The target is a type II toxin-antitoxin system RelE/ParE family toxin from the PVC group, or possibly one domain of it.

Target sequence: MKRKITFYETAEGASPVEKFLRKQTVQVRKAVAAGFMHIQNDTNPEHLFRKMTATDGLWEIRIKQGGNIFRLLCFFHGSELIVVASGFQKKTQKTPRQEIKTAEARKKDYFRRQAQ

Starting nanobody, numbered sequentially along the chain: QVQLVESGGGLVQAGGSLRLSCAASGFTSDNYIVYWYRQAPGKEREWVAAIFPNLDVTEYADSVKGRFTISRDNAKNTVYLQMNSLKPEDTAVYYCYVQNRGEYWGQGTQVTVSA

In silico complex, binder last:
């Protein structure tokens, strides 16, 4: 395995991405898990996992399921750990700036607490 | 003190079944992803199956889909790998693995499938 994936947790131990995904169907959650395994094994298609331009080091995981697109914003901790910071369903082709701001804030919180 | 202990390996004829166990202790929660990997002689360690408790789903490598089932008993903090319809190419040392604020590997359990 070339990479590892984990979920961002707040200081209180909550995982916003887990909460988002548990509201989705089992088919969506299974598609997300399959995508994670491809990324971790470096066998993913390029479009599934891409670096986002004009962000503070965010990457995007794109999961298609049942005609819908689900997007997970994540960042690297070192070279091998991927931390999933936010998730949302794409209703349009654009990533809301609010989701990027949320993921960047969670990245900052994550590294602040790692240094403790 | 985090520990992972595999058990249940052995010798079995092709077409047979085995159930591997991975007993976990020392974790602060039970929502961590548990993976099974295997390593055949002279080969790199390869992923076999994963259970995602926070998503309530499982995933499998293509080579084992439909034959292997990963499951978890939360009361025992134990993850199982049920291996059915075993083939000689399933012969390997099987490892459980957890990534949770660090990397944790078990010591492995040998599975040998004779023709």
């Amino acid at each position: 395995m070339k990479r590892k994936i984990t979920f961002y947790e707040t200081a209180e131990g909550a995982s916003p991405v887990e909460k988002f995904l548990r509201k989705q169907t089992v088919q969506v959650r299974k598609a997300v898990a399959a995508g994670f395994m491809h990324i971790q094994n470096d066998t993913n298609p390029e479009h599934l996992f891409r670096k986002m331009t004009a962000t503070d080091g965010l990457w995007e995981i794109r999961i298609k399921q049942g005609g819908n697109i689900f997007r997970l914003l994540c960042f690297f901790h070192g070279s091998e750990l991927i931390v999933v910071a936010s998730g949302f369903q794409k209703k349009t082709q654009k990533t809301p700036r609010q989701e990027i701001k949320t993921a960047e804030a969670r990245k900052k919180d994550y590294f602040r607490r790692q240094a403790q | 003190q985090v520990q992972l202990v595999e058990s249940g390996g052995g010798l079995v004829q092709a077409g047979g079944s085995l159930r591997l166990s991975c007993a976990a202790s020392g974790f602060t929660s039970d929502n961590y992803i548990v993976y099974w990997y295997r390593q055949a002689p002279g080969k790199e360690r390869e992923w076999v199956a994963a259970i995602f408790p926070n998503l309530d789903v499982t995933e499998y490598a293509d080579s084992v889909k439909g034959r292997f089932t990963i499951s978890r008993d939360n009361a025992k903090n134990t993850v199982y790998l049920q291996m059915n319809s075993l083939k000689p190419e399933d012969t390997a040392v099987y490892y459980c693995y957890v990534q949770n604020r660090g990397e944790y590997w078990g010591q492995g359990t040998q599975v040998t499938v004779s023709a």

Every structure here is modelled, and every effect on binding is a computed judgment of the modelled interface, not a measurement.

What happens with F52Y? Phe52, in the nanobody's CDR2, rests against Ala33 and Phe36 on a target helix, and tyrosine adds a hydroxyl to its ring.

Prediction: The mutation is computed to be strongly unfavorable, and the variant has no reliable binding pose. This nonpolar patch probably offers the hydroxyl neither room nor a partner. The starting nanobody remains the working design.

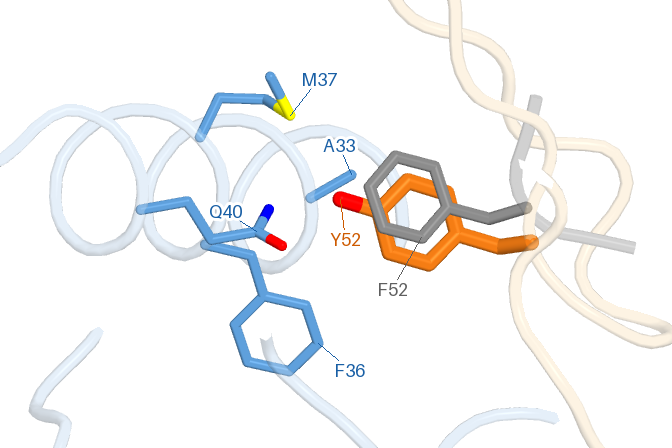
F52Y near target Ala33, Phe36, Met37 and Gln40, with the old side chain gray, the new one orange and the target's residues blue. Each close-up shows one of several predicted models, with close polar atoms joined by dashes; the text counts only contacts that most of the models share.

How does L55Y+E103N fare? Leu55 in CDR2 nestles among the target's Phe7, Leu21 and Arg29, and its backbone hydrogen-bonds to Arg29. Glu103 in CDR3 forms a salt bridge with target Lys4.

Prediction: Predicted binding is greatly reduced, with no dependable placement on the target. Tyrosine may fit the leucine's site poorly, and asparagine gives up a charge pair, but the two effects cannot be separated.

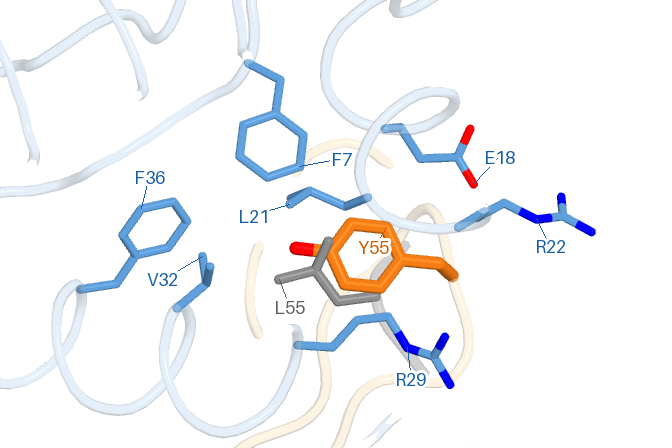
L55Y among target Phe7, Leu21, Arg22 and Arg29.

What about L55F+V57L? Both mutations enlarge a hydrophobic CDR2 side chain: Leu55 in the site just described, and Val57, which lies against target Arg29 and Lys30.

Prediction: The pair is computed to be unfavorable, and the pose becomes uncertain. Neither mutation adds polarity, so shape is the likelier problem, at one position or both.

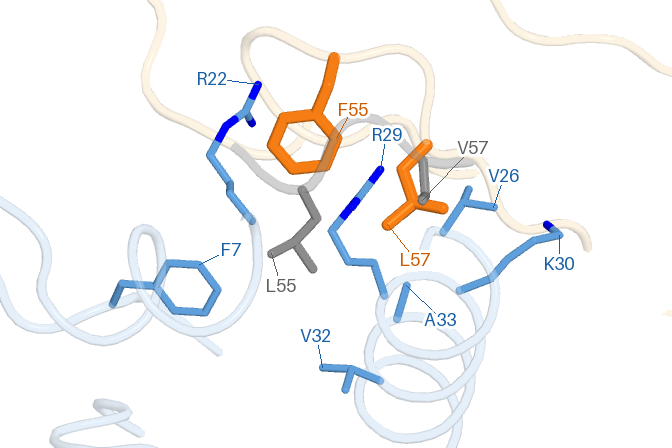
L55F+V57L overlaid on the working design's pose, near target Phe7, Arg29, Lys30 and Ala33.

Suppose the mutation is L55T alone. How does a shorter, more polar residue do in Leu55's place beside target Phe7, Leu21 and Arg29?

Prediction: There is a large reduction in predicted binding, and no trustworthy pose emerges. Here the loss belongs to position 55. Since the variants with aromatic rings also lose, the site seems to favor leucine's particular reach and nonpolar shape.

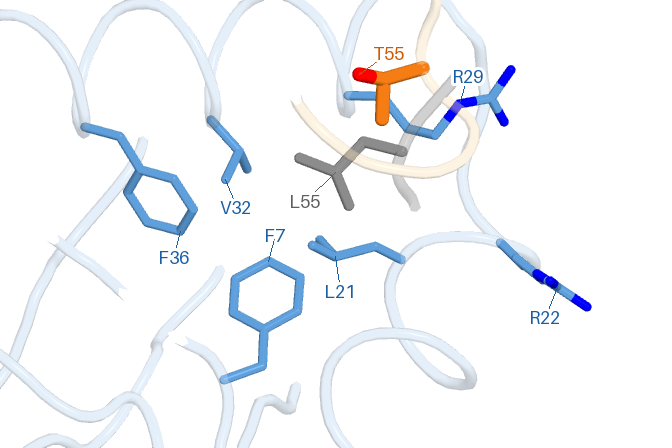
L55T with target Phe7, Leu21, Arg29 and Val32.

What follows from N54P+Q99N? Asn54 in CDR2 touches target Glu18 and hydrogen-bonds through its backbone to Arg22. Gln99 in CDR3 lies against Lys4 and Leu81 on the target's strands.

Prediction: Predicted binding is reduced. Pro54 keeps the asparagine's contacts and adds target Phe7, while the shorter Asn99 holds Lys4 but loses Leu81. Elsewhere, nanobody Asn31 gains a hydrogen bond to target Glu18, and Leu55 meets target Ala33. Lost reach at 99 or a stiffened loop at 54 may outweigh these additions.

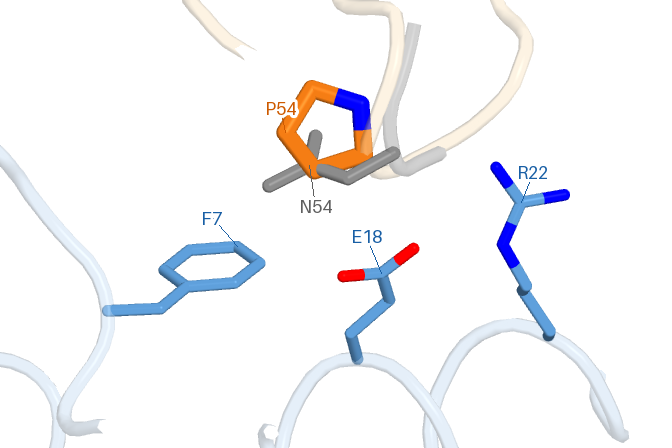
N54P beside target Phe7, Glu18 and Arg22.

Where does L55G+T58V lead? Glycine removes the side chain that Leu55 sets against target Phe7 and Leu21. Valine replaces the hydroxyl of Thr58, a CDR2 residue whose backbone hydrogen-bonds to target Lys30, with a methyl group.

Prediction: This variant is computed to be very unfavorable, and its position on the target is unresolved. Emptying the leucine's site is a plausible cause, in line with L55T, though Val58 may contribute.

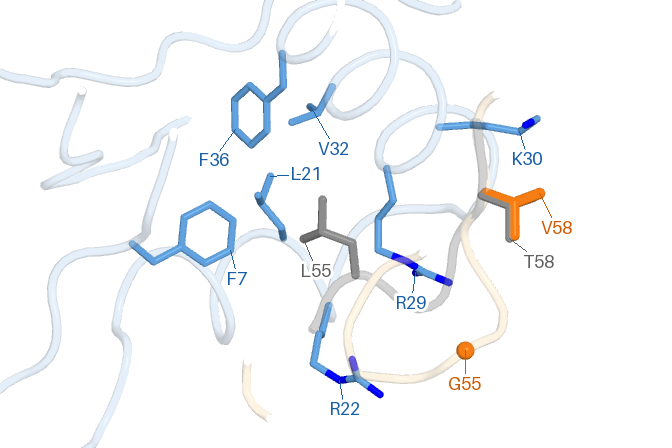
L55G+T58V overlaid on the working design's pose, with target Phe7, Leu21, Arg29 and Lys30.

What does T58F+R101T do? Thr58 meets target Lys30 through its backbone, and Arg101 in CDR3 only grazes target Gln114.

Prediction: Predicted binding is sharply reduced, leaving no reliable pose. The old contacts do not readily explain so large a loss. A bulky ring at 58 could disturb CDR2, or the short threonine could alter CDR3.

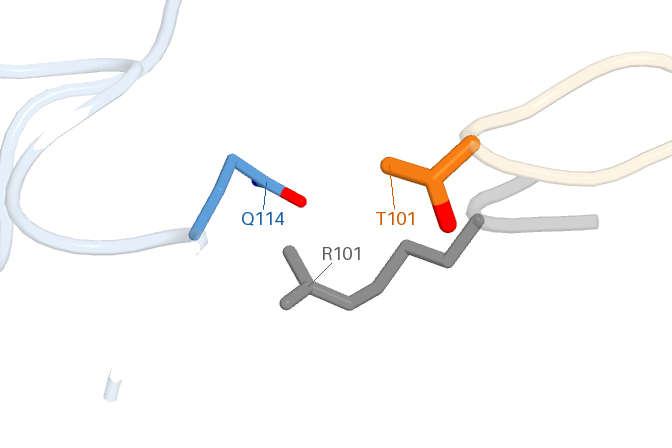
R101T near target Gln114.

And F52Y+D56Y? This puts tyrosines at two CDR2 positions: Phe52, against target Ala33 and Phe36, and Asp56, at the fringe of target Arg22 and Arg29.

Prediction: The combination is computed to be highly unfavorable, again without a settled pose. F52Y does this much alone, so all we learn about D56Y is that it provides no rescue.

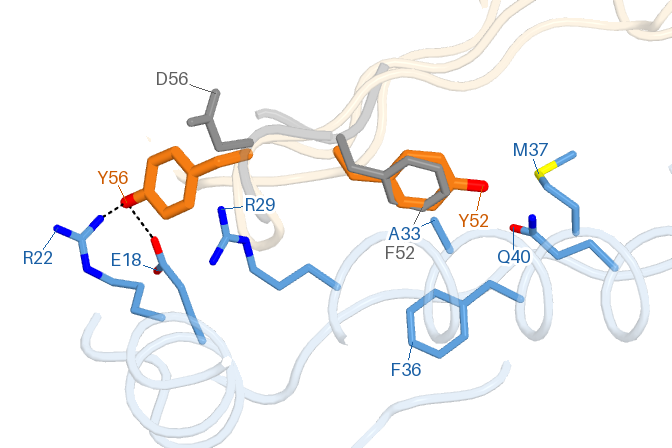
F52Y+D56Y with target Arg22, Arg29, Ala33 and Phe36.

How about Y35I+V57N? Tyr35, at the end of CDR1, leans on target Met37 and Gln40 and hydrogen-bonds to the latter. Val57 sits against target Arg29 and Lys30.

Prediction: A large reduction in binding is predicted, and the complex cannot be modelled with confidence. Isoleucine cannot supply the tyrosine's hydrogen bond, and asparagine is probably a poorer partner for the hydrocarbon stems of arginine and lysine. Either could matter.

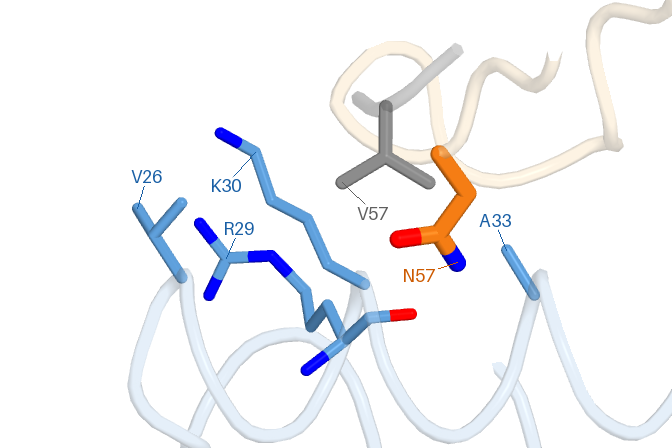
V57N near target Val26, Arg29, Lys30 and Ala33.

What comes of I33F+P53L? Ile33 in CDR1 just brushes target Ile5, and Pro53 in CDR2 makes similarly faint contact with target Arg22.

Prediction: Predicted binding is greatly improved, and this variant becomes the working design. Phe33 lies against the target's Ile5, Phe7 and Phe36, while Leu53 has no consistent contact. Nanobody Asp56 gains a salt bridge to target Arg22 and Glu59 reaches target Met37, although Tyr35 no longer packs against target Gln40. The ring probably fills hydrophobic space that isoleucine left open, but replacing the proline may also help the loop settle.

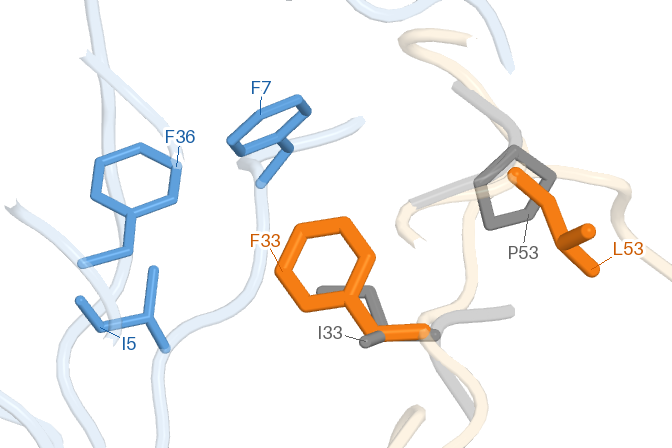
I33F+P53L with target Ile5, Phe7 and Phe36.

On this new background, what is the effect of F52Q? Phe52 now covers target Met37 as well as Ala33 and Phe36, and glutamine is flexible and polar.

Prediction: The mutation is computed to be unfavorable. Gln52 only skims Ala33 and Phe36. The nanobody loses the contacts of Phe33 with target Phe7 and Tyr37 with target Met1, along with the Asp56 salt bridge. New hydrogen bonds from Asn31 and Gln99 apparently do not compensate. Together with F52Y, this suggests that the patch prefers a wholly nonpolar ring.

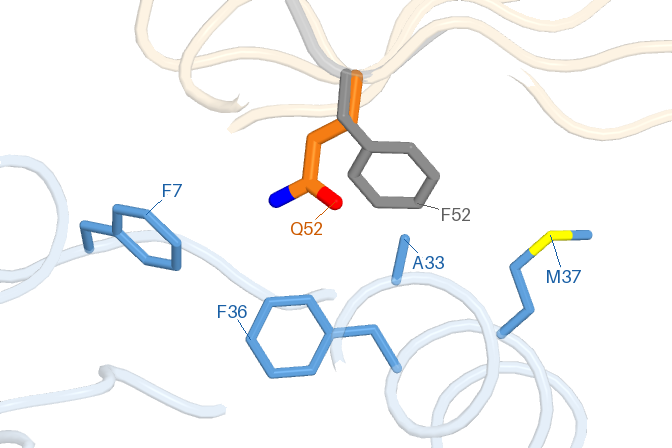
F52Q near target Phe7, Ala33, Phe36 and Met37.

What should we expect of N100T+G102N? Asn100 and Gly102 both lie in CDR3, and neither touches the target consistently.

Prediction: Predicted binding is improved, so both mutations join the working design. Thr100 lightly meets target Lys4, Ile5 and Leu81, and Asn102 grazes Lys4. Their neighbor Gln99 gains hydrogen bonds to the backbone of target Ile5 and to Gln40, and the backbone of Leu53 bonds to target Arg22. The Asp56 salt bridge goes, as do Glu59's contacts with target Ala33 and Ala34. The pair may act indirectly, shaping CDR3 so that Gln99 is better placed.

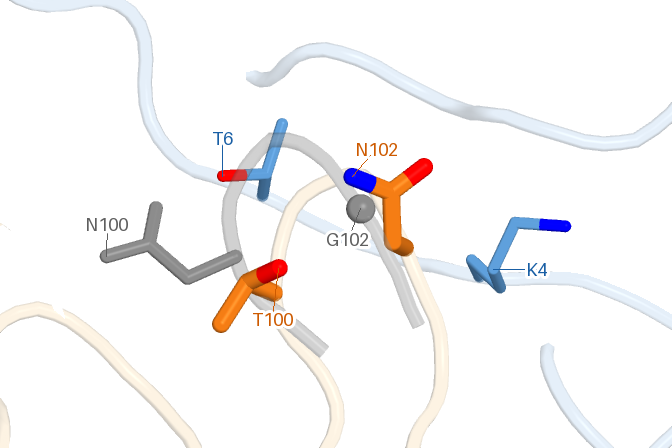
N100T+G102N beside target Lys4 and Thr6.

How does the interface respond to S29E? Ser29 in CDR1 makes marginal contact with Glu9 in a target loop, and the mutation introduces a like charge.

Prediction: Predicted binding is essentially unchanged. Glu29 makes no lasting contact, and nanobody Asn31 stops packing against Glu9. At this edge the glutamate can probably turn toward solvent. The working design keeps serine.

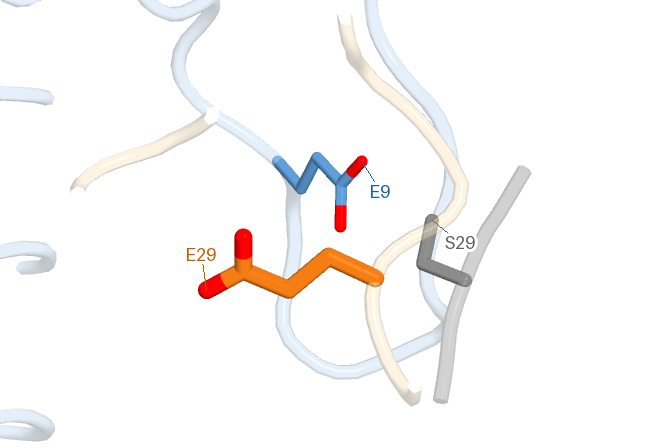
S29E near target Glu9.

What if F33T+N54F removes one ring and adds another? In the working design, Phe33 sits against target Ile5 and Phe36. Asn54 touches target Phe7 and Glu18, with its backbone bonded to Arg22.

Prediction: The exchange is computed to be strongly unfavorable. Thr33 falls out of steady contact, while Phe54 merely retains the asparagine's partners. Nanobody Leu55 loses target Phe7 and Leu53 loses its backbone bond, though Glu59 gains packing along the target helix. Uncovering the hydrophobic patch at 33 is a likely cost, but the ring at 54 may share responsibility.

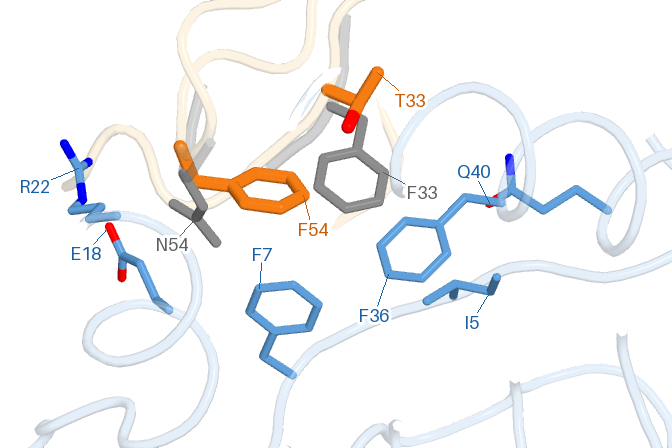
F33T+N54F with target Ile5, Phe7, Glu18, Arg22 and Phe36.

What is the result of E59D+R101Y? Glu59 in CDR2 forms a salt bridge with target Lys30. Arg101 by now lies along target Thr6 and Leu81 and hydrogen-bonds to Gln114.

Prediction: Binding is predicted to be reduced. Asp59 loses the salt bridge and barely reaches target Met37, and Tyr101 keeps only Leu81. Nanobody Thr58 also loses its bond to Lys30, and Phe52 leaves target Phe36, while Ser29 gains a bond to target Glu9. Aspartate has the same charge but seems too short, although the tyrosine's share is unknown.

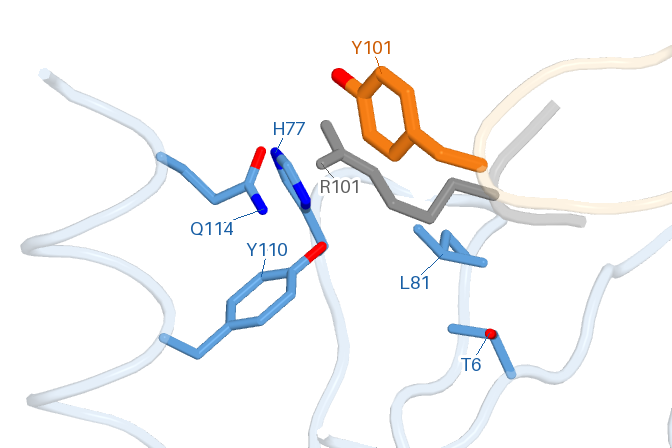
R101Y near target Thr6, His77, Leu81, Tyr110 and Gln114.

Then what about R101Q by itself? It puts a neutral amide in place of the arginine that contacts target Thr6, Leu81 and Gln114.

Prediction: The mutation is computed to be about neutral, and the working design retains arginine. Gln101 preserves the packing against Thr6 and Leu81 without the hydrogen bond to Gln114. That bond and the positive charge therefore seem dispensable, so long as a long, flexible side chain remains.

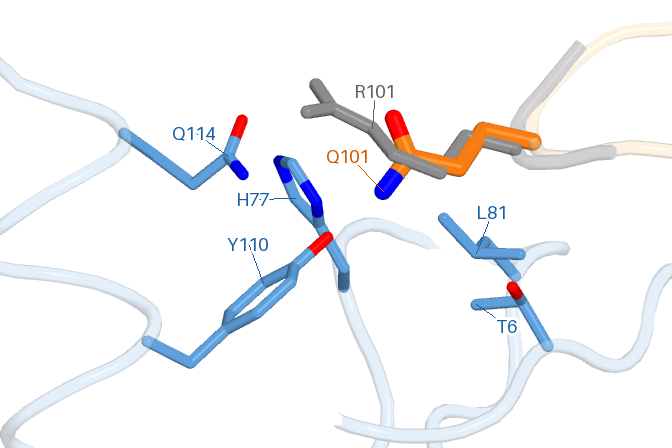
R101Q near target Thr6, Leu81 and Gln114.

What does Y32R bring? Tyr32 in CDR1 has no regular contact with the target, and arginine replaces its ring with a positively charged chain.

Prediction: Predicted binding is improved, and Y32R enters the working design. Arg32 has no regular contact either, so the contacts do not explain the gain. An effect on loop shape or long-range electrostatics is possible.

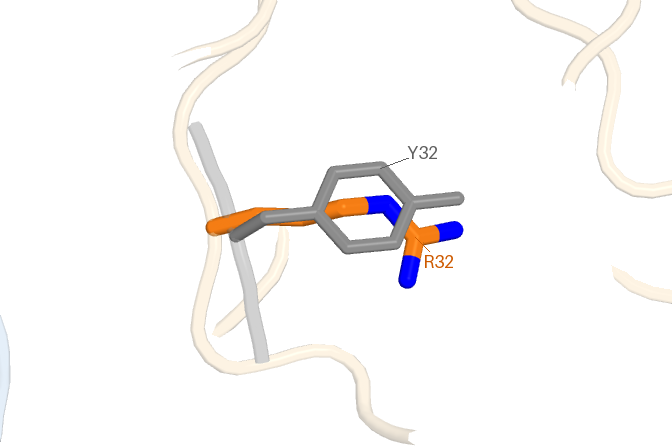
Y32R, with no target residue close enough to be drawn.

How does N31T+T58S turn out? Asn31 in CDR1 now hydrogen-bonds to target Thr6, Glu9 and the backbone of Phe7, and packs against Phe7 and Glu9. Thr58 has its backbone bond to target Lys30.

Prediction: The pair is computed to be unfavorable. Ser58 keeps that bond, but Thr31 drops out of steady contact. Nanobody Arg32 moves against target Phe7 and forms a salt bridge with Glu9, while Phe33 loses target Ile5 and Phe36, and Tyr35 loses target Met1. Removing the amide's hydrogen bonds probably lets CDR1 shift, though a role for Ser58 is not excluded.

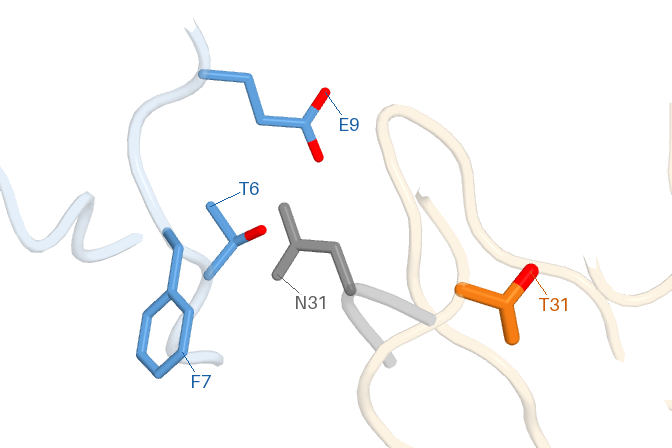
N31T beside target Thr6, Phe7 and Glu9.

What happens with Y35W+N54L? Tyr35 currently touches target Met1 and hydrogen-bonds to Gln40. Asn54 lies against target Phe7 and Glu18, with the backbone bond to Arg22.

Prediction: Predicted binding is greatly reduced. Trp35 contacts Met1 and Met37 but gives up the Gln40 bond, and Leu54 keeps the same partners. Nanobody Phe52 shifts from target Ala33 and Met37 toward Phe7, and Leu55 loses its backbone bond to target Arg29, although Glu103 regains its salt bridge with target Lys4. The larger ring may displace its neighbors, or leucine may suit the loop and the nearby Glu18 poorly.

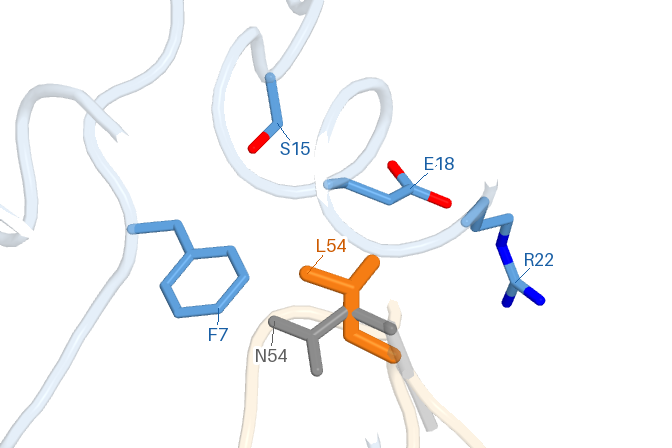
N54L near target Phe7, Ser15, Glu18 and Arg22.

The best design overall carries Y32R+I33F+P53L+N100T+G102N. Its predicted binding is greatly improved over the start, and its interface is modelled with confidence.

Final sequence: QVQLVESGGGLVQAGGSLRLSCAASGFTSDNRFVYWYRQAPGKEREWVAAIFLNLDVTEYADSVKGRFTISRDNAKNTVYLQMNSLKPEDTAVYYCYVQTRNEYWGQGTQVTVSA

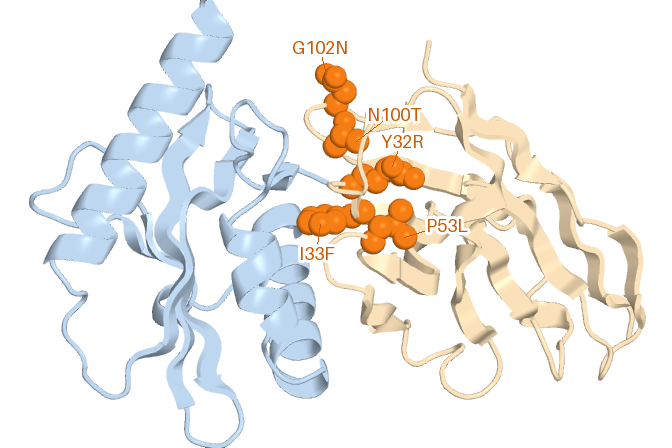
The whole final complex, with the target pale blue, the nanobody pale orange and side chains that differ from the start as orange spheres.

So what does this target want from a binder? The predictions favor a closely fitted hydrophobic center: Phe33 against target Ile5 and Phe36, Phe52 over target Ala33, Phe36 and Met37, and Leu55 against target Phe7 and Leu21. Val57 and framework Trp47 extend this packing along the target helix.

Around that center, they favor polar side chains with enough reach: Asn31 for target Thr6, Phe7 and Glu9, Tyr35 for target Gln40, Gln99 for target Gln40 and the Ile5 backbone, and Glu59 for target Lys30. The CDR2 backbone adds hydrogen bonds to target Arg22, Arg29 and Lys30. Position 101 accepts arginine or glutamine, and position 29 serine or glutamate. Arg32, Leu53, Thr100 and Asn102 are worth keeping despite little side-chain contact, although only Arg32 is tested alone.

The clearest things to avoid are polar groups at 52 and threonine at 55. On the less certain evidence of paired mutations, the predictions also disfavor aromatics or glycine at 55, shorter side chains at 31, 33, 59 and 99, and the replacements tried for Tyr35, Asn54, Val57 and Thr58.